The surface this nanobody covered on its target, a histidine phosphatase family protein from Gammaproteobacteria, was a largely nonpolar stretch of helices bordered by loops carrying both greasy and charged side chains. Everything said here about structure and binding comes from computational prediction, and none of it was measured.

Target sequence: MRTLLLMRHAKSDWAQGGASDIERLLNERGKKAAVRMGQWLVQQQLYPAVVVCSIANRTRETLSGLRRHLNINAEQIHFEQRAYLADVQMLLQLIAEQSESSDQQHPVLLIAHNPGLEALLVYLCGTEIPLSASGKLVPSATIAQIQLPDSWYDLRRGCGSLQCIVRPGELDRD

Starting nanobody: QVQLQESGGGLVQAGGSLRLSCAASGSISDDDYAGWYRQAPGKQREFVAISIGSSTLYAGSVKGRFTISRDNAKNTVYLQMNSLEPEDTAVYYCNVLKDITEYWGQGTQVTVSA

The two are predicted to dock like this:
């Protein structure tokens, strides 16, 4: 069994006049959420061996927030243009490319975008997925922890076991 | 290759009902993921309903009001929308995941007036 962590980038600002989608930055709420999710990963002792991260500014900034608390070296990070707004087929291909690059004790973290991440989560884990308090599947900064078979070359529908799915709002309740 | 065409959108008063249809140009099997997403102006596209075999998953904002169904003999996916609210105003998109290939419709506008 091997661990995949799926993460949607944290909350970004709306595009305003002329700004390209790929250049959108996190807002202040998003920056805080990214740092909080890094703290959560440390608390769970979930230390990514490999990070596959979309090249969009908002995914890069999400990773920067995680790294405030996680010791992730540049050699562990793969910035992937193919992960930018990727669909299920491309996300599965990126995951398959990591089949030989990590051990069962250290997860792979994939930071990408909806709706591809939501579709991938349902493809791997089916429909028995807890929704957020606001009734959403994968809101910004969500992390899903999935146990997968040892080989990732041909992941079939329903082969994943959802261990947990967490959202930043769920962690800041006191 | 599968092409999807949504229909059934339009203008409706709050409290009303609409039924969206999504006709596929190819076969849809029980194992294929079928779903509906929506996008309001200035918002991100959001999940509404997903159907796989006999299982369904609904966004919390629509659960109890919306029903996804499908007729595989007609290669059609439906979304029955009841007790519509102004907040349901959006372009609704049909989505099918056949094996690992995603197909999307062009969308149909739903406008709910007070």
């Amino acid at each position: 069994m091997r661990t995949l962590l799926l993460m949607r980038h944290a909350k970004s600002d709306w595009a305003q006049g002329g700004a390209s989608d790929i250049e959108r930055l996190l807002n202040e709420r998003g920056k805080k959420a990214a740092v909080r999710m890094g703290q959560w990963l440390v608390q769970q002792q979930l230390y990514p061996a490999v990070v596959v991260c979309s090249i969009a500014n908002r995914t890069r900034e999400t990773l920067s927030g995680l790294r405030r608390h996680l010791n992730i070296n540049a050699e562990q990070i793969h910035f992937e243009q193919r992960a930018y707004l990727a669909d299920v087929q491309m996300l599965l291909q990126l995951i398959a490319e990591q089949s030989e690059s990590s051990d069962q004790q250290h997860p792979v973290l994939l930071i990408a975008h909806n709706p591809g991440l939501e579709a991938l989560l349902v493809y791997l884990c089916g429909t028995e997925i807890p929704l957020s308090a606001s009734g959403k599947l994968v809101p910004s900064a969500t992390i899903a922890q999935i146990q997968l078979p040892d080989s990732w070359y041909d992941l079939r529908r329903g082969c994943g076991s959802l261990q947990c799915i967490v959202r930043p709002g769920e962690l800041d309740r006191d | 290759q599968v092409q999807l065409q949504e229909s059934g959108g339009g203008l409706v008063q709050a409290g009303g009902s609409l039924r969206l249809s999504c006709a596929a140009s190819g076969s849809i099997s029980d194992d294929d993921y079928a779903g509906w997403y929506r996008q309001a102006p200035g918002k991100q596209r959001e999940f509404v309903a997903i159907s796989i075999g006999s299982s369904t998953l609904y966004a919390g904002s629509v659960k109890g009001r919306f029903t996804i169904s499908r007729d595989n003999a007609k290669n059609t996916v439906y979304l029955q929308m009841n007790s519509l609210e102004p907040e349901d105003t959006a372009v609704y998109y049909c989505n099918v995941l056949k094996d690992i290939t995603e197909y999307w419709g062009q969308g149909t506008q739903v406008t709910v007036s007070a």

Residues are numbered sequentially along each chain, without an antibody numbering scheme. In the starting model, the binder's Tyr33 (CDR1) and Ile50 (CDR2) rested on target Val122, while CDR3 covered target Asp87, Val88, Gln89, Leu92 and Tyr123. Binder Leu57 and the framework residues Phe47 and Gly60 met the target loop running from Thr127 to Leu137. Each variant was compared with the parent sequence, meaning the best design up to that point.

Ile100Leu + Glu102Gln, both in CDR3, strengthened the modelled interaction. Glu102 had sat close to target Asp87, a pairing of like charges. Neutral Gln102 kept that contact and hydrogen bonded to the backbone of target Val88. Leu100 retained only Tyr123 from the isoleucine's target partners, losing Gln89 and Leu92. Elsewhere, binder Asp31 gained a salt bridge to target Arg157, and binder Thr101 a hydrogen bond to target Gln89. Relief of repulsion was a plausible cause, though neither substitution was tested alone. This became the parent sequence.

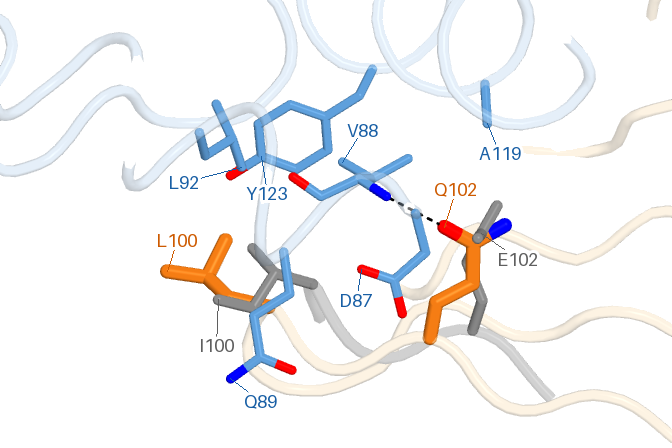
Ile100Leu + Glu102Gln near target Asp87, Val88, Gln89 and Tyr123, with old side chains in gray, new ones in orange and target residues in blue. Here and below, any dashes link polar atoms that lie close in one sampled model; the text goes by what most predictions agree on, which may be fewer bonds.

Ile50Glu + Ser55Thr + Thr56Ser scored far below the parent sequence, and no reliable complex was predicted. Of these CDR2 residues, Ile50 had lain against target Val122, Ser55 had touched target Thr127, and Thr56 had only grazed it. Placing a carboxylate against a valine may have been costly, since the charge would shed water without gaining a partner, but the blame could not be divided.

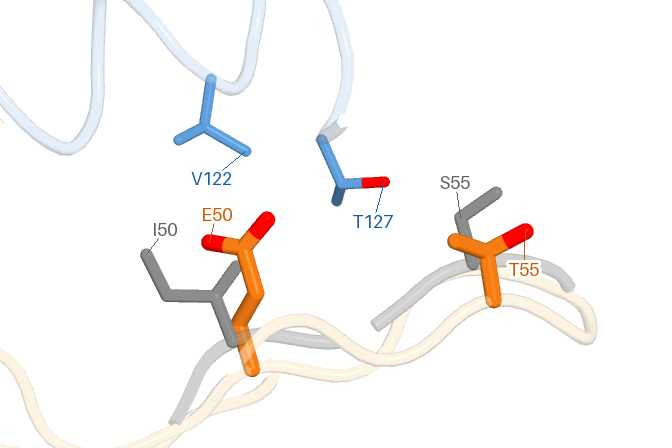
Ile50Glu and Ser55Thr laid onto the earlier design's pose, with target Val122 and Thr127.

With Asp31Glu + Ser55Ile, the modelled interaction again became much weaker and the binding mode was uncertain. Glutamate preserved the charge that had paired CDR1 with target Arg157, at a longer reach. Isoleucine added bulk beside target Thr127. This variant and the preceding one both put a beta-branched residue at binder position 55, which suggested crowding there without establishing it.

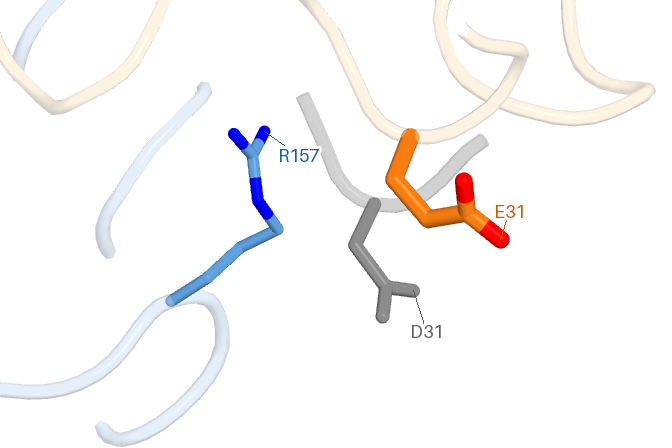
Asp31Glu beside target Arg157.

Thr56Gln left the predicted interaction essentially unchanged. Like the threonine, the longer amide only brushed target Thr127, so this CDR2 position seemed peripheral. The hydrogen bond from binder Thr101 to target Gln89 disappeared at no evident cost, and the parent sequence was retained.

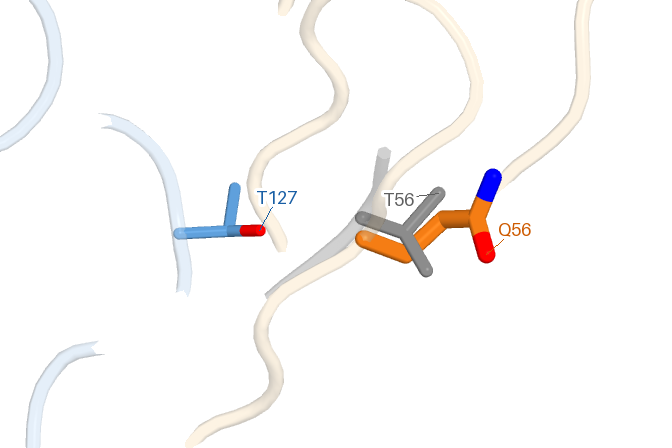
Thr56Gln next to target Thr127.

Tyr33Lys + Gly53Leu weakened the modelled interaction sharply. The tyrosine had covered target Ala119 and Val122, whereas lysine made only glancing contact with Val122 and Arg157. Leu53, in CDR2, found no consistent partner. Binder Leu100 gained contacts, but the salt bridge from binder Asp31 and the contact of binder Tyr37 with target Pro115 were lost. A positive charge near Arg157 could have been unfavorable, as could losing glycine's backbone flexibility.

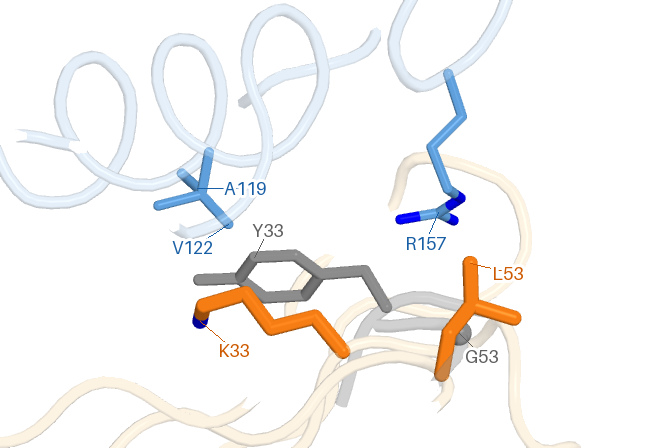
Tyr33Lys + Gly53Leu with target Ala119, Val122 and Arg157.

The single CDR3 substitution Leu97Tyr scored far below the parent sequence and yielded no dependable pose. Leucine had sat against target Val88, a simple match of aliphatic side chains. The larger, more rigid phenol probably did not fit that space, although there was no trustworthy structure in which to check.

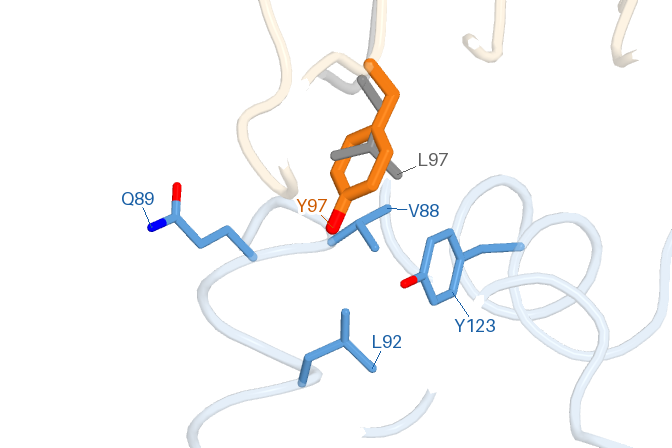
Leu97Tyr among target Val88, Gln89, Leu92 and Tyr123.

Thr56Ala + Leu100Val scored about level with the parent sequence and was not kept. Ala56 gave up the faint contact with target Thr127. Val100 touched target Gln89 and Leu92 as well as Tyr123, and binder Leu57 picked up target Leu131. The broader contact brought no predicted benefit, which suggested that position 100 could accept several branched aliphatic residues.

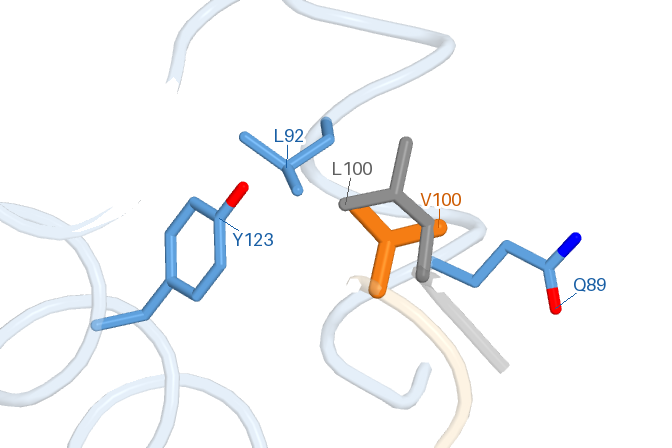
Leu100Val against target Gln89, Leu92 and Tyr123.

Gln102His made the modelled interaction far weaker, leaving the nanobody without a well-defined placement. Glutamine had lain against target Asp87 while bonding to the Val88 backbone. Histidine can also donate a hydrogen bond, but its ring presumably could not reproduce the reach and geometry of the flexible amide.

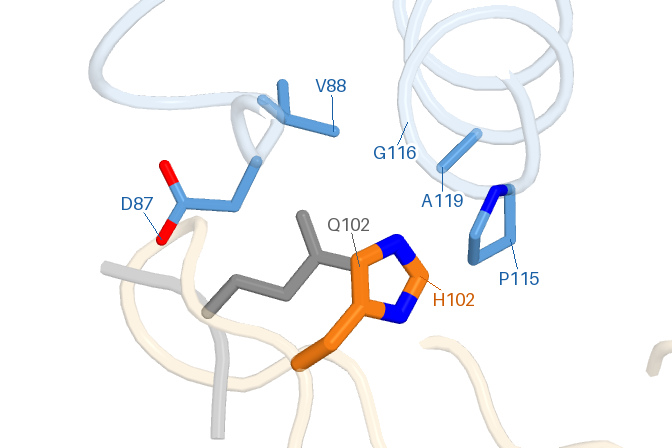
Gln102His near target Asp87, Val88, Pro115 and Ala119.

Ser55Ala made no appreciable difference to predicted binding, so the serine stayed. Alanine touched target Thr127 just as serine had, and binder Leu100 gained contacts with target Gln89 and Leu92. The hydroxyl appeared dispensable in this background, consistent with small size mattering more than polarity at position 55.

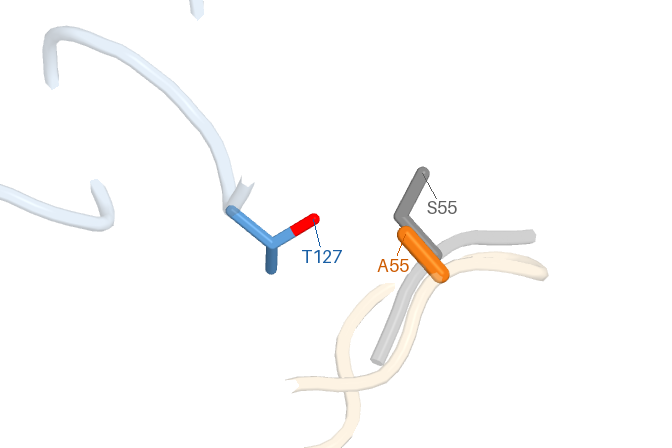
Ser55Ala beside target Thr127.

Leu57Ile scored above the parent sequence and replaced it. This CDR2 leucine had contacted target Thr127 and Leu137, while isoleucine kept only Thr127, so the contacts did not explain the gain. Beta-branched residues favor extended backbones, and a steadier local conformation was one possible reason.

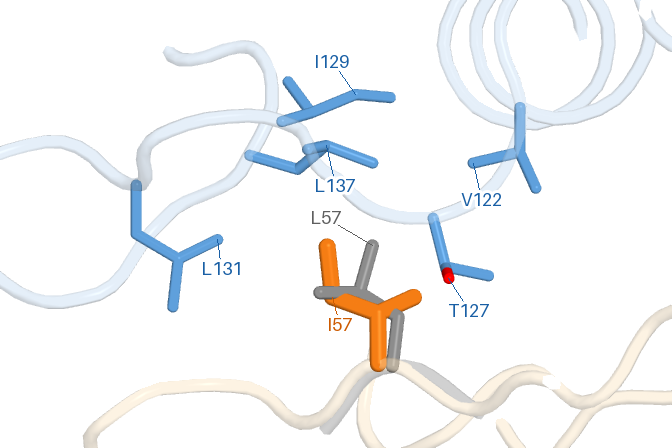
Leu57Ile with target Thr127, Ile129, Leu131 and Leu137.

Asp31Leu + Ile57Leu + Leu100Val produced no net change in the modelled interaction and was set aside. Leu31 replaced the salt bridge to target Arg157 with a backbone hydrogen bond. Leu57 spread over target Thr127, Leu131 and Leu137, and Val100 reached target Gln89 and Leu92 alongside Tyr123. Binder Asp32 and Ile52 also gained contacts, while binder Tyr33 lost target Val122. Gains and losses may have cancelled, but the salt bridge was evidently not essential to the prediction.

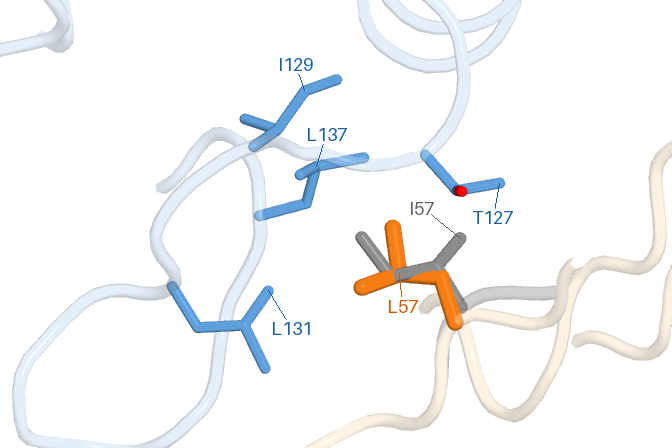
Ile57Leu against target Thr127, Ile129, Leu131 and Leu137.

Tyr33Trp weakened the modelled interaction. The indole covered the same target residues as tyrosine, Ala119 and Val122, and binder Leu100 added a contact with target Gln89. Nothing in those contacts accounted for the decline, though the bulkier ring may have been harder to seat against the helix.

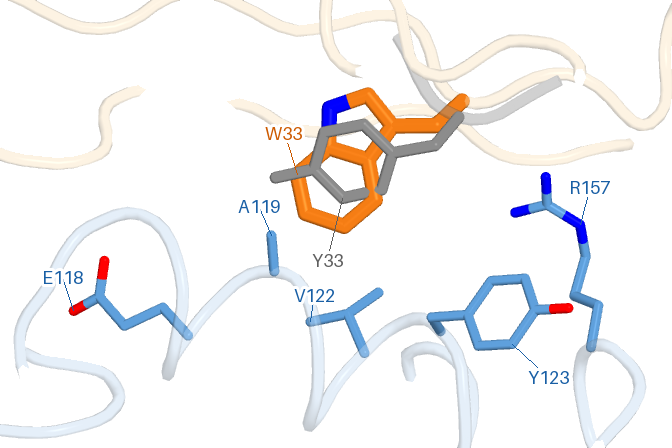
Tyr33Trp near target Ala119, Val122, Tyr123 and Arg157.

Tyr33Thr scored much the same as the parent sequence and was not adopted. Threonine gave up target Ala119 and Val122 and instead hydrogen bonded to target Arg157, which lost its salt bridge to binder Asp31. Binder Leu100 gained a backbone hydrogen bond to target Gln89. Position 33 thus did not require a ring, perhaps because polar contacts could compensate for the lost packing.

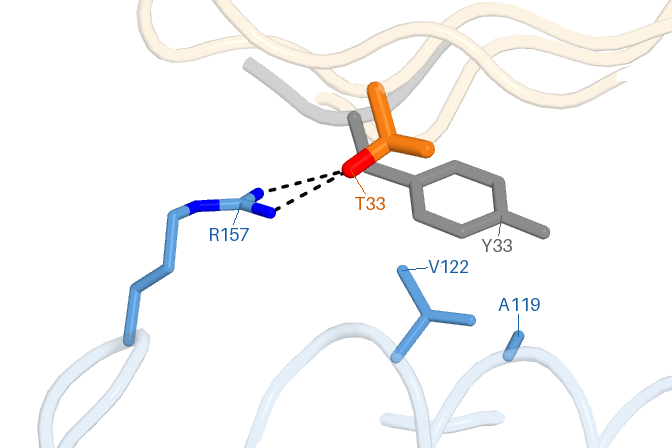
Tyr33Thr with target Ala119, Val122 and Arg157.

For Tyr33Phe + Thr56Pro + Gln102Arg, predicted binding fell steeply and no credible arrangement emerged. Phenylalanine removed only a hydroxyl from the ring over target Ala119 and Val122, while proline constrained the CDR2 backbone. Arginine put a large cation in place of the amide that had bonded to target Val88. The earlier histidine result made position 102 a suspect, but the proline could also have contributed.

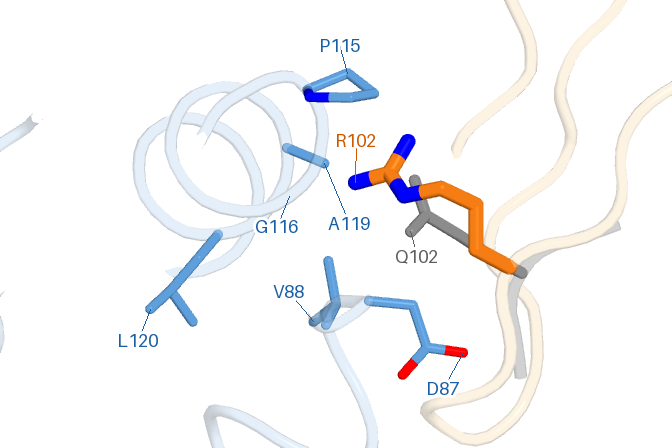
Gln102Arg laid onto the earlier design's pose, near target Asp87, Val88, Pro115 and Ala119.

Gln102Lys, on its own, scored far below the parent sequence, again with no settled pose. Charge alone would have recommended a lysine next to target Asp87. The result suggested that the site depended more on shape and on the hydrogen bond to the Val88 backbone. Glutamine and the original glutamate, which are nearly identical in shape, were the only residues tried here that supported a defined complex.

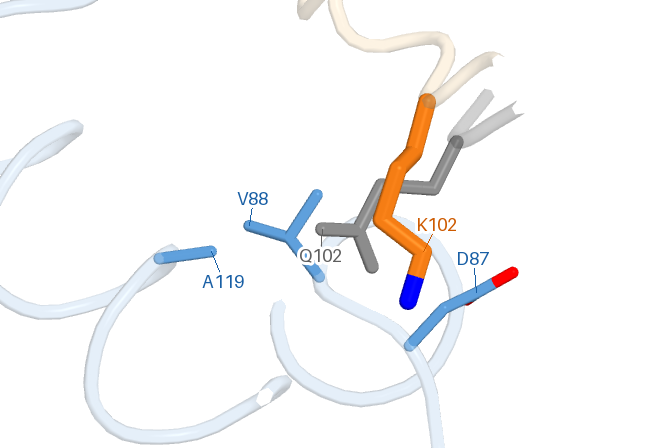
Gln102Lys beside target Asp87, Val88 and Ala119.

Tyr33Gln strengthened the modelled interaction and gave a new parent sequence. Glutamine kept the contact with target Val122 and hydrogen bonded to both the Ala119 backbone and Arg157, although binder Asp31 lost its salt bridge. It seemed to combine some of tyrosine's packing with the polar contact seen for threonine, without lysine's charge or tryptophan's bulk.

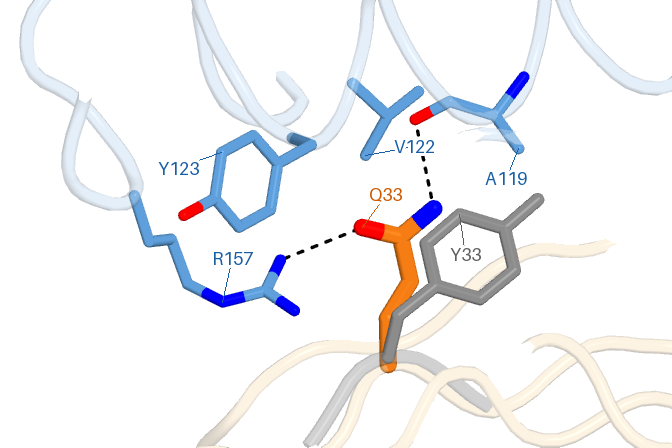
Tyr33Gln among target Ala119, Val122, Tyr123 and Arg157.

Gln33Tyr + Thr56Ala + Thr101His scored above that parent sequence and was carried forward. Tyr33 traded the glutamine's hydrogen bonds for its former packing on target Ala119 and Val122, and Ala56 remained marginal. In CDR3, Thr101 had scarcely reached target Gln89, whereas His101 lay against it and hydrogen bonded to target Asp87. Binder Tyr37 and Ser55 gained hydrogen bonds to target Glu118 and Thr127, respectively, and binder Ile57 reached target Ile129, while binder Leu97 lost target Tyr123. Since tyrosine had scored below glutamine and position 56 had seemed indifferent, histidine was the likeliest contributor, but it was never isolated.

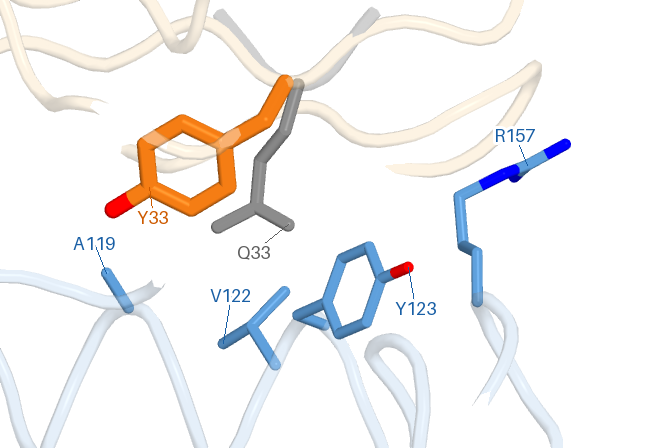
Gln33Tyr with target Ala119, Val122, Tyr123 and Arg157.

That variant was the best overall. It carried Thr56Ala + Leu57Ile + Ile100Leu + Thr101His + Glu102Gln relative to the start, scored far above it, and had a confidently predicted interface.

Final nanobody: QVQLQESGGGLVQAGGSLRLSCAASGSISDDDYAGWYRQAPGKQREFVAISIGSSAIYAGSVKGRFTISRDNAKNTVYLQMNSLEPEDTAVYYCNVLKDLHQYWGQGTQVTVSA

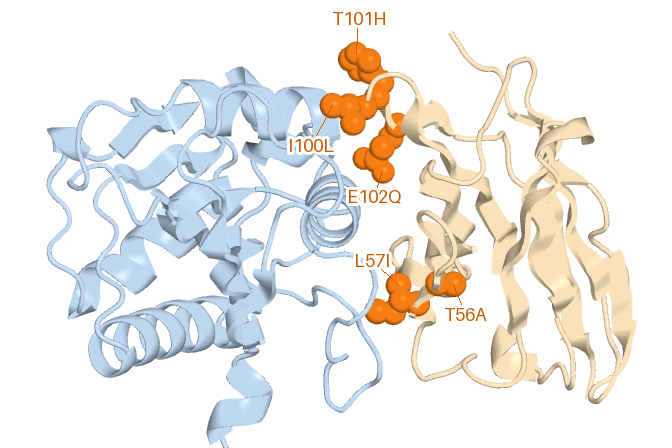
The whole final complex, with the target in pale blue, the binder in pale orange and side chains that differ from the start as orange spheres.

Taken together, the predictions favored nonpolar cover for the target's helices and neutral hydrogen bonding groups around Asp87. On the binder, that meant leucine at 97 against target Val88, a branched aliphatic residue at 100 against target Gln89 and Tyr123, and glutamine at 102, with histidine at 101 a promising partner for target Asp87. Around target Val122, the best model used Ile50, Ile52 and Tyr33, although glutamine scored above tyrosine at 33 in the direct comparison. Along the target's Thr127 loop, the predictions favored isoleucine at 57 and accepted serine or alanine at 55, while position 56 tolerated threonine, glutamine or alanine.

The framework also carried part of the modelled interface, though it was never varied. Binder Tyr37 and Trp104 met target Pro115, Phe47 met target Leu137, Gln44 met target Arg8 and Trp14, and Gly60 bonded to the backbone of target Gly135.

The clearest binder substitutions to avoid were tyrosine at 97, histidine or lysine at 102, and, less severely, tryptophan at 33. Glutamate at 50, lysine at 33, leucine at 53, larger branched residues at 55, proline at 56 and arginine at 102 were suspect, but appeared only in combinations. Side chains that suited the local shape generally fared better in these predictions than those offering extra bulk or an apparently complementary charge.